# Fitting a minibinder to the loops of an LppP/LprE lipoprotein

How can a helical binder grip a surface made mostly of loops? This site, on an LppP/LprE family lipoprotein from Glutamicibacter, mixes small polar residues and exposed backbone, which need hydrogen-bond partners when buried, with aromatic rings that offer nonpolar packing.

Target sequence: MAPTKPTPTVTKSSKPAQPSCGPKLTSGALTQLATKLPAPKISTGEIMDWKWDAEYADPSTYDECAALSWVTFPIEGATGSSPYIIALFHKGKYLGVATRTTFGFFPQVVRVDDAQLKVTYTYAKDGDSNAGASGRAVSTYSWDLNTQSVKHHGAFPPGYAQ

Starting binder sequence: MKTRRERLEEELKRLFKEYYRKYLLAKEDEEYERELVEAAKRLREHIEDNNFGDEHSLFTVYDLDDEIEYYRKKMQ

The 76-residue binder meets the target through helices 1 and 3. Nothing here has been made or tested; all structures and outcomes are computed. Each round changes the incumbent, the best design so far, and only an improvement is carried forward.

## E to P at position 55

Problem: The binder's E55, in helix 3, only grazes target M48. Is predicted binding preserved with proline?

Solution: Preserved and improved, so this becomes the incumbent. P55 has no steady target contact, but binder Y20 gains target Y84 and binder F59 gains target W50, while binder T60 leaves target T79. Proline may stiffen the local backbone and reseat the helix.

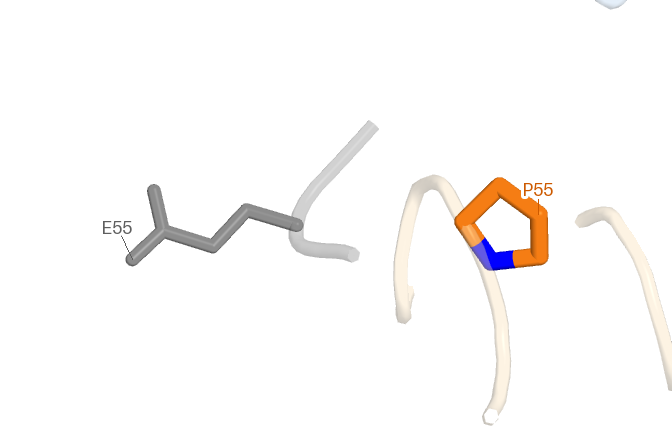
E to P at position 55, with the old binder laid onto the new pose, the old side chain gray and the new orange; target residues, blue in close-ups, are too distant to appear. The close-ups each come from a single predicted structure, whose polar contacts are dashed; a bond that most other predictions lack is treated as absent in the text.

## L to S at position 24

Problem: L24, in helix 1, rests against target F106. Is a serine variant predicted to bind more tightly or more loosely?

Solution: More loosely, in the model. Serine makes no lasting contact, probably being too short and polar to cover the ring.

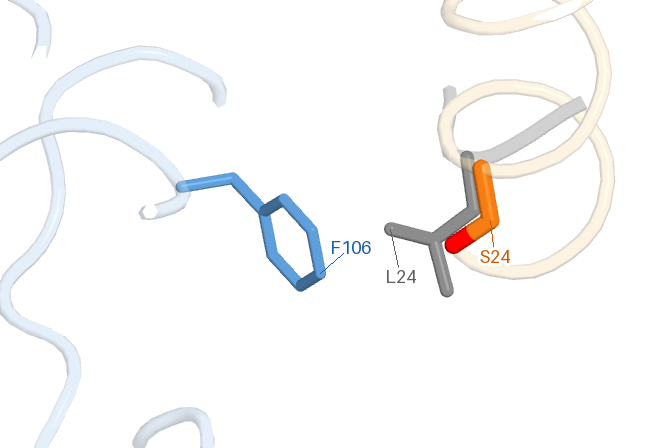
L to S at position 24, with target F106.

## Y to M at position 20

Problem: Y20, in helix 1, nestles among target Y56, P74, A78 and Y84. Can I use methionine without a predicted loss?

Solution: No, predicted binding drops sharply. No reliable bound arrangement emerges. A flexible chain may be a poor substitute for a flat ring here.

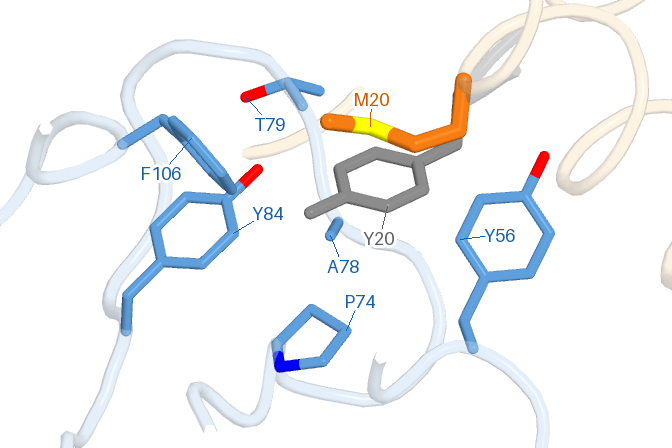
Y to M at position 20, with target Y56, P74, A78 and Y84.

## Y to E at position 71

Problem: Y71, in helix 3, has no steady target contact. How would predicted binding shift with glutamate?

Solution: It would likely weaken greatly. The model cannot place this variant with confidence. Contacts do not explain the loss; the ring may support the binder's own fold.

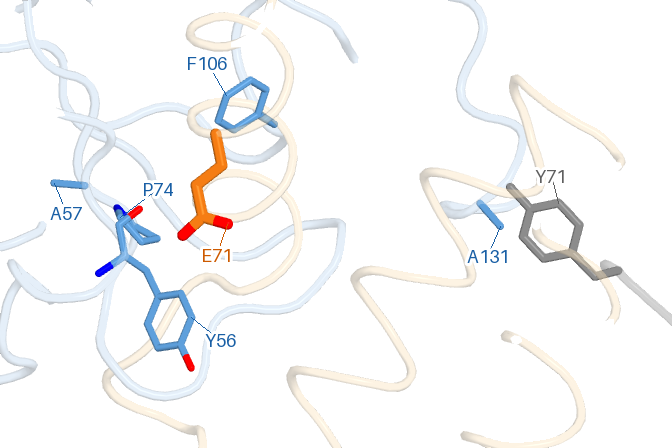
Y to E at position 71, laid onto the earlier pose, with target Y56, P74 and F106.

## F to L at position 16

Problem: F16, in helix 1, lies against target G77. Is predicted binding preserved with leucine?

Solution: No, it is predicted to fall. Leucine only brushes G77, though that thinner contact need not be the cause.

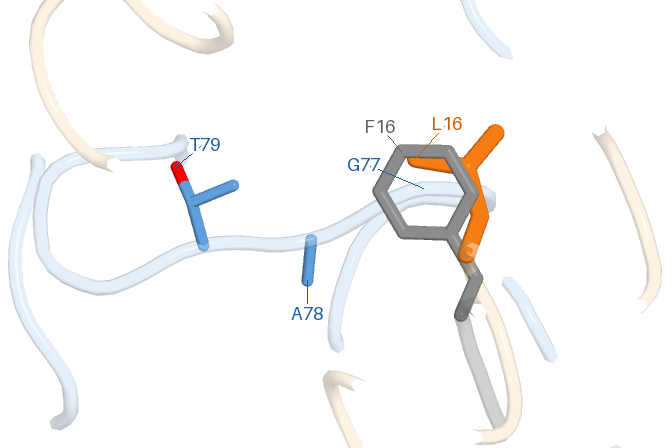
F to L at position 16, with target G77, A78 and T79.

## F to R at position 59

Problem: F59, in helix 3, covers target W50, S82 and P83. Should arginine give tighter or looser modelled binding?

Solution: Tighter, by prediction, making this the incumbent. R59 keeps only W50, and binder Y20 loses target Y84. Arginine can lie against a tryptophan ring and may suit the polar surroundings better.

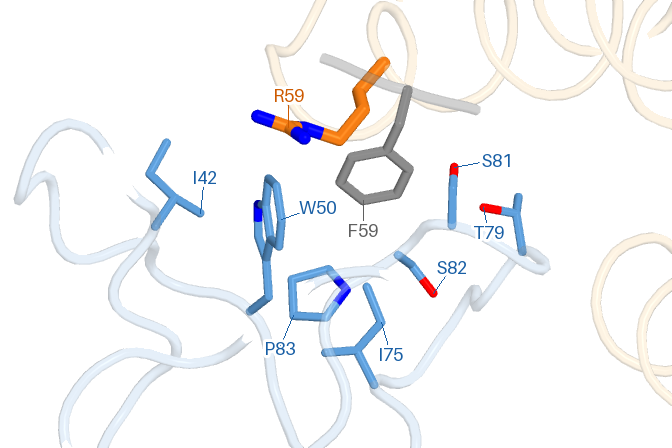
F to R at position 59, with target W50, S81, S82 and P83.

## L to K at position 64

Problem: L64, in helix 3, scarcely reaches target T79. Can I use lysine without a predicted loss?

Solution: No, binding likely drops steeply. The complex has no dependable predicted arrangement. So faint a contact explains little; a charge here may disturb packing between the binder's helices.

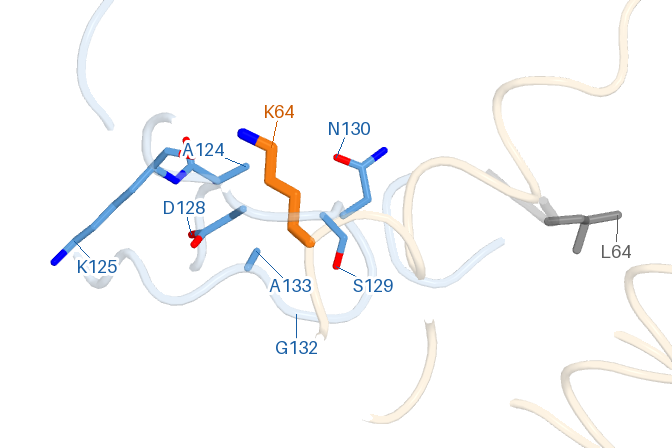
K replacing L at position 64, laid onto the earlier pose, with target S129, N130 and G132.

## D to V at position 66

Problem: D66, in helix 3, contacts target S129 and N130 and hydrogen-bonds to the backbone of N130 and A131. How would valine shift predicted binding?

Solution: It would likely weaken greatly. V66 retains only S129, though binder Y20 gains packing and a hydrogen bond with target Y84. Valine's side chain cannot hydrogen-bond, which probably leaves the loop backbone unsatisfied.

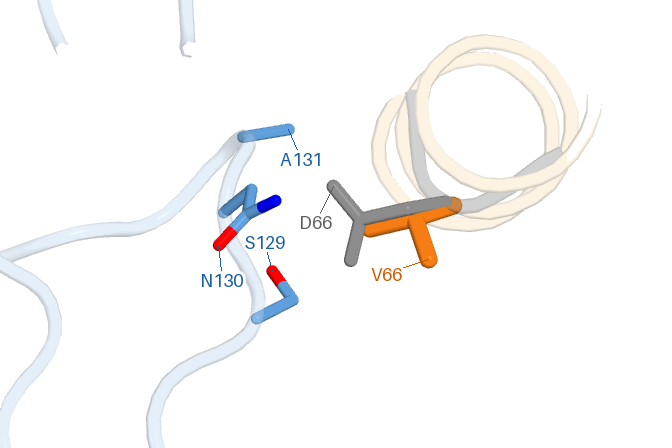
D to V at position 66, with target S129, N130 and A131.

## E to Q at position 67

Problem: E67, in helix 3, leans on target A131. Is predicted binding preserved with glutamine?

Solution: Yes, the prediction is essentially unchanged, and E67 stays. Glutamine makes the same contact, suggesting that the charge matters little.

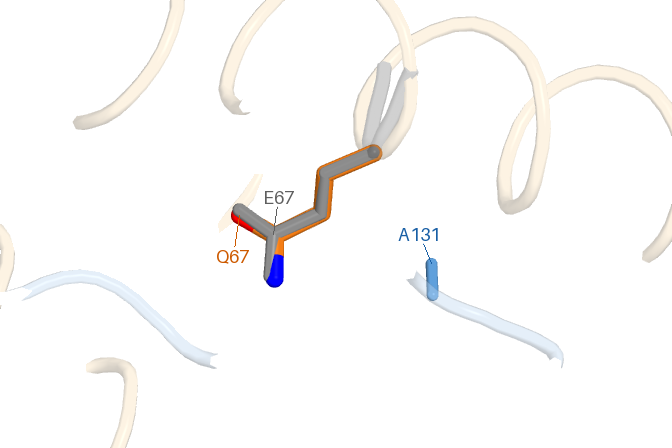
E to Q at position 67, with target A131.

## Y to L at position 20

Problem: Y20 now contacts target Y56, P74 and A78. Is leucine expected to bind more tightly or more loosely?

Solution: More loosely, the model says. L20 keeps Y56 and P74 but misses A78. Nearby, binder F16 reaches A78, Y19 hydrogen-bonds to target G80's backbone, and Y23 replaces K27 on target F106. As with methionine, nonpolar character without a ring seems insufficient.

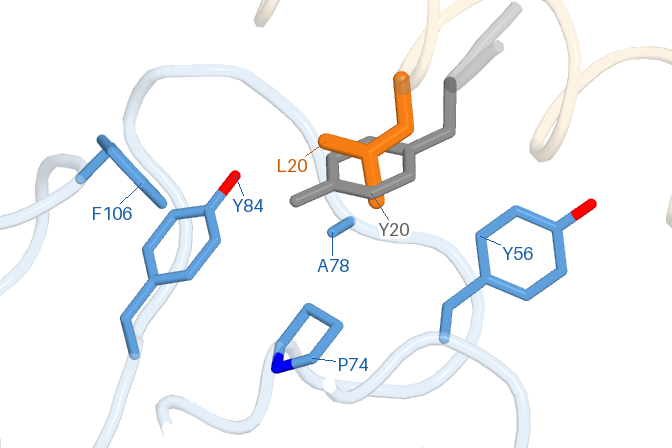
Y to L at position 20, with target Y56, P74 and A78.

## Y to F at position 62

Problem: Y62, in helix 3, skims target N130. Can I use phenylalanine without a predicted loss?

Solution: Yes, binding should hold steady, though Y62 stays. The contact remains marginal, so the hydroxyl appears dispensable.

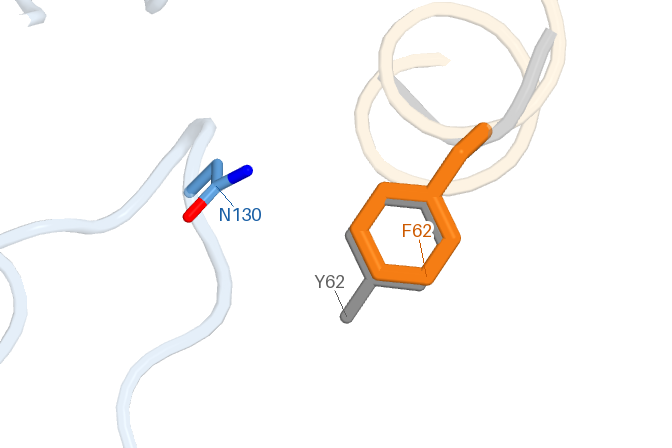
Y to F at position 62, with target N130.

## H to T at position 56

Problem: The binder's H56, in helix 3, contacts target W50 and G77 and hydrogen-bonds to the backbone of E76 and G77. How would threonine shift predicted binding?

Solution: It would likely weaken greatly. T56 merely grazes E76 and G77, probably too short to span ring and backbone. Binder D66 also loses target S129. A new salt bridge from binder K13 to target E55, and F16 contacts with target Y56 and A78, do not compensate.

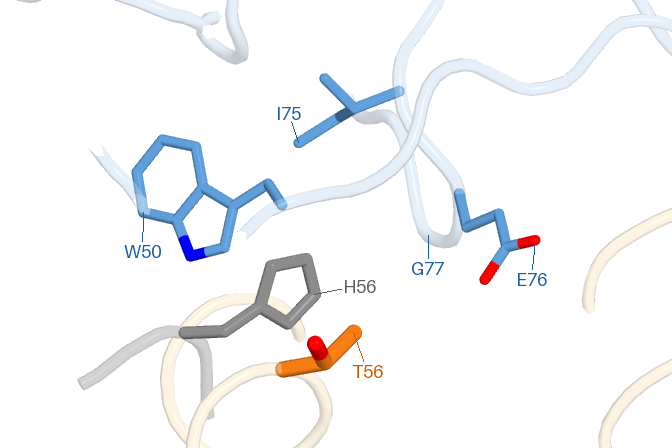
H to T at position 56, with target W50, E76 and G77.

## Y to F at position 20

Problem: Y20 sits against target Y56, P74 and A78. Is predicted binding preserved with phenylalanine?

Solution: Yes, essentially preserved in the model, so Y20 stays. F20 keeps those partners and adds Y84 and F106. Binder K17 gains contacts with target E55 and Y56, and L24 with F106. Together with methionine and leucine, this suggests that the ring matters more than the hydroxyl.

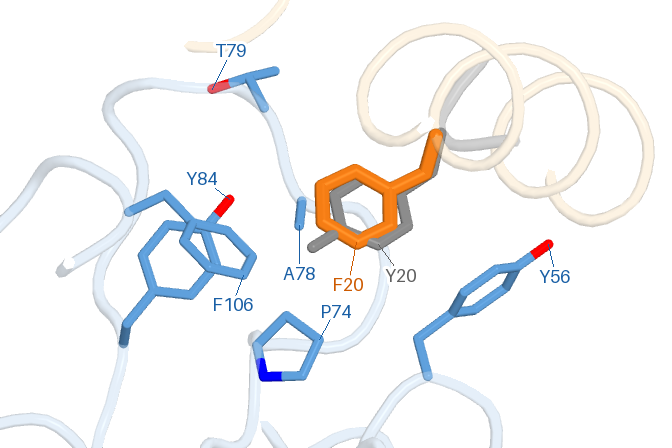
Y to F at position 20, with target Y56, P74, A78, Y84 and F106.

## D to E at position 63

Problem: D63, in helix 3, rests on target T79 and hydrogen-bonds to T79, S81 and N130. Should glutamate give tighter or looser modelled binding?

Solution: Looser, by prediction. E63 holds only T79, although binder Y20 regains target Y84. The charge is unchanged, so the extra length probably misplaces the carboxylate.

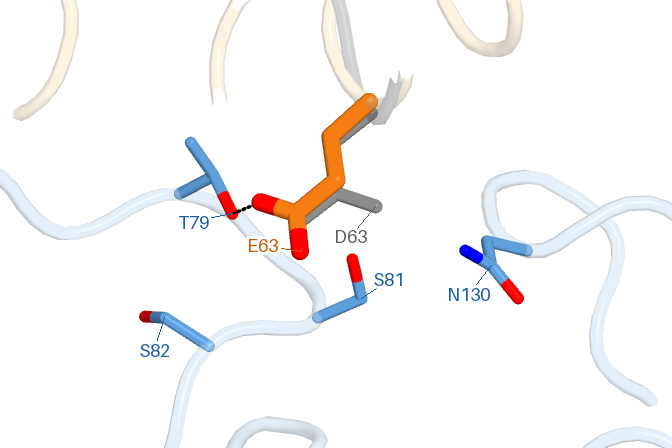
D to E at position 63, with target T79, S81 and N130.

## Y to H at position 23

Problem: Y23, in helix 1, covers target G80. Can I use histidine without a predicted loss?

Solution: No, binding likely drops. H23 still meets G80, and binder D63 gains a hydrogen bond to that glycine's backbone, but K27 loses target F106. The smaller, more polar ring may cover this patch less well.

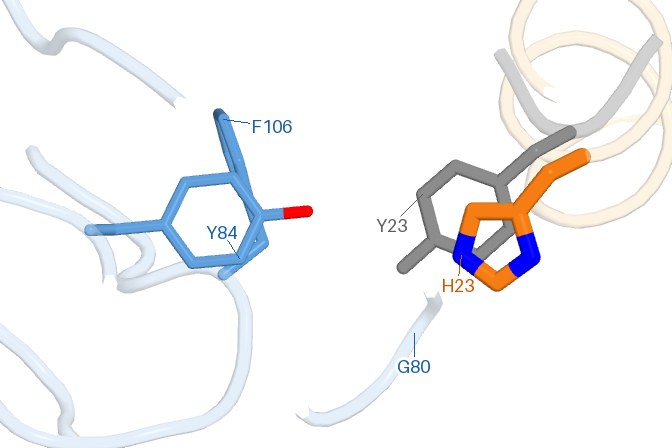
Y to H at position 23, with target G80, Y84 and F106.

## Y to W at position 70

Problem: Y70, in helix 3, lies across target A131 and G132. How would tryptophan shift predicted binding?

Solution: It would probably not shift, and Y70 stays. W70 covers the same residues, while binder Y20 gains a hydrogen bond to target Y84. Either ring apparently suffices.

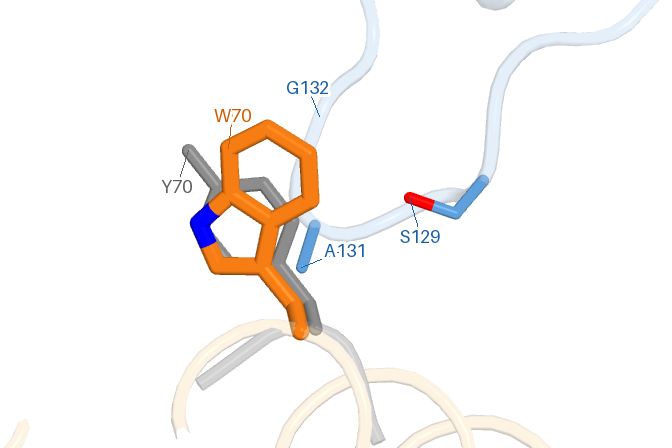
Y to W at position 70, with target A131 and G132.

## F to A at position 16

Problem: F16 still rests on target G77. Is predicted binding preserved with alanine?

Solution: Preserved and improved in the model, giving a new incumbent. A16 hardly reaches G77. Binder Y20 gains a hydrogen bond to target Y84, and binder H56 gains target I75 while losing its bond to G77's backbone. Leucine also thinned the G77 contact yet fared worse, on an earlier incumbent. Perhaps only a much smaller residue lets the neighbours resettle.

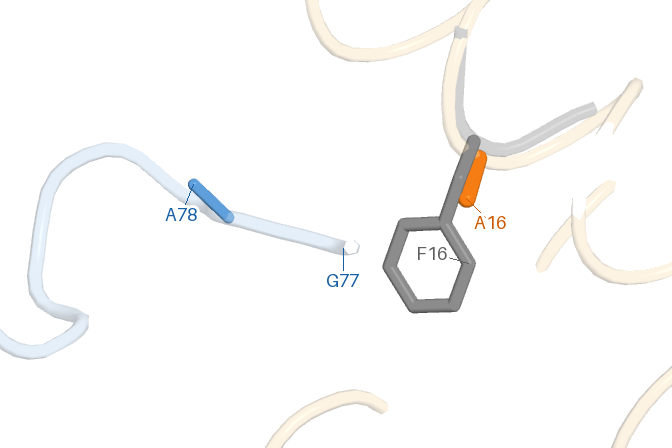
F to A at position 16, with target G77 and A78.

## K to R at position 27

Problem: K27, in helix 1, lies along target F106. Is arginine expected to bind more tightly or more loosely?

Solution: Neither; predicted binding is about the same, and K27 stays. Arginine keeps F106, so either long, positive side chain seems to serve.

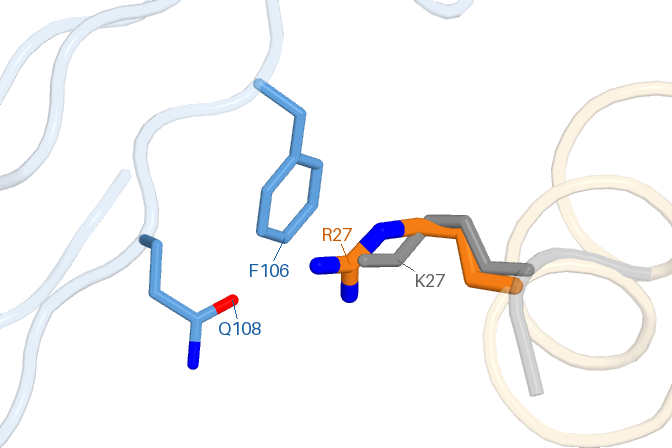
K to R at position 27, with target F106 and Q108.

## K to F at position 17

Problem: K17, in helix 1, forms a salt bridge with target E55 and contacts target Y56. Can I use phenylalanine without a predicted loss?

Solution: No, binding likely drops sharply. F17 keeps Y56 but cannot pair with E55, the probable cause. Binder Y20 also loses its hydrogen bond to target Y84, while L24 gains target F106.

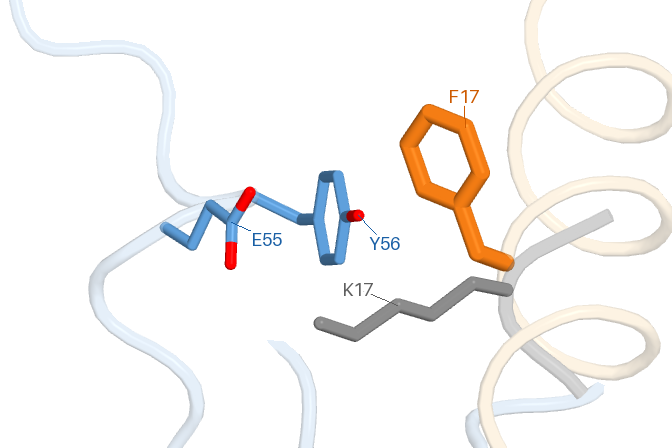
K to F at position 17, with target E55 and Y56.

## The final design

The best design carries E to P at position 55, F to R at position 59 and F to A at position 16. It is predicted to bind far better than the start, with a confidently modelled interface.

Final binder sequence: MKTRRERLEEELKRLAKEYYRKYLLAKEDEEYERELVEAAKRLREHIEDNNFGDPHSLRTVYDLDDEIEYYRKKMQ

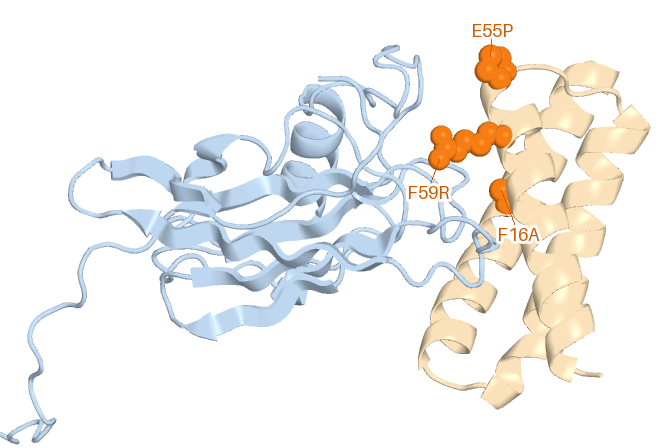
The final complex, with the target pale blue, the binder pale orange and the changed side chains as orange spheres.

## What does this target want?

On helix 1, the predictions favor an aromatic ring at position 20, amid target Y56, P74, A78 and Y84, and lysine at 17 to pair with target E55. They prefer tyrosine at 23 over target G80, leucine at 24, lysine or arginine at 27 against target F106, and alanine at 16.

On helix 3, they favor precise polar contacts: histidine at 56 between target W50 and the E76 backbone, aspartate at 63 for target T79, S81 and N130, and aspartate at 66 for the backbone of N130 and A131. Proline suits 55, as does arginine at 59, which finally meets target W50 and hydrogen-bonds to S81's backbone. Positions 62, 67 and 70 tolerate similar substitutes.

The predictions argue against removing the ring at 20, lengthening the acid at 63, or giving up the polar partners at 17, 56 and 66. They also warn against lysine at 64 and glutamate at 71, even though the original residues there make little or no contact with the target.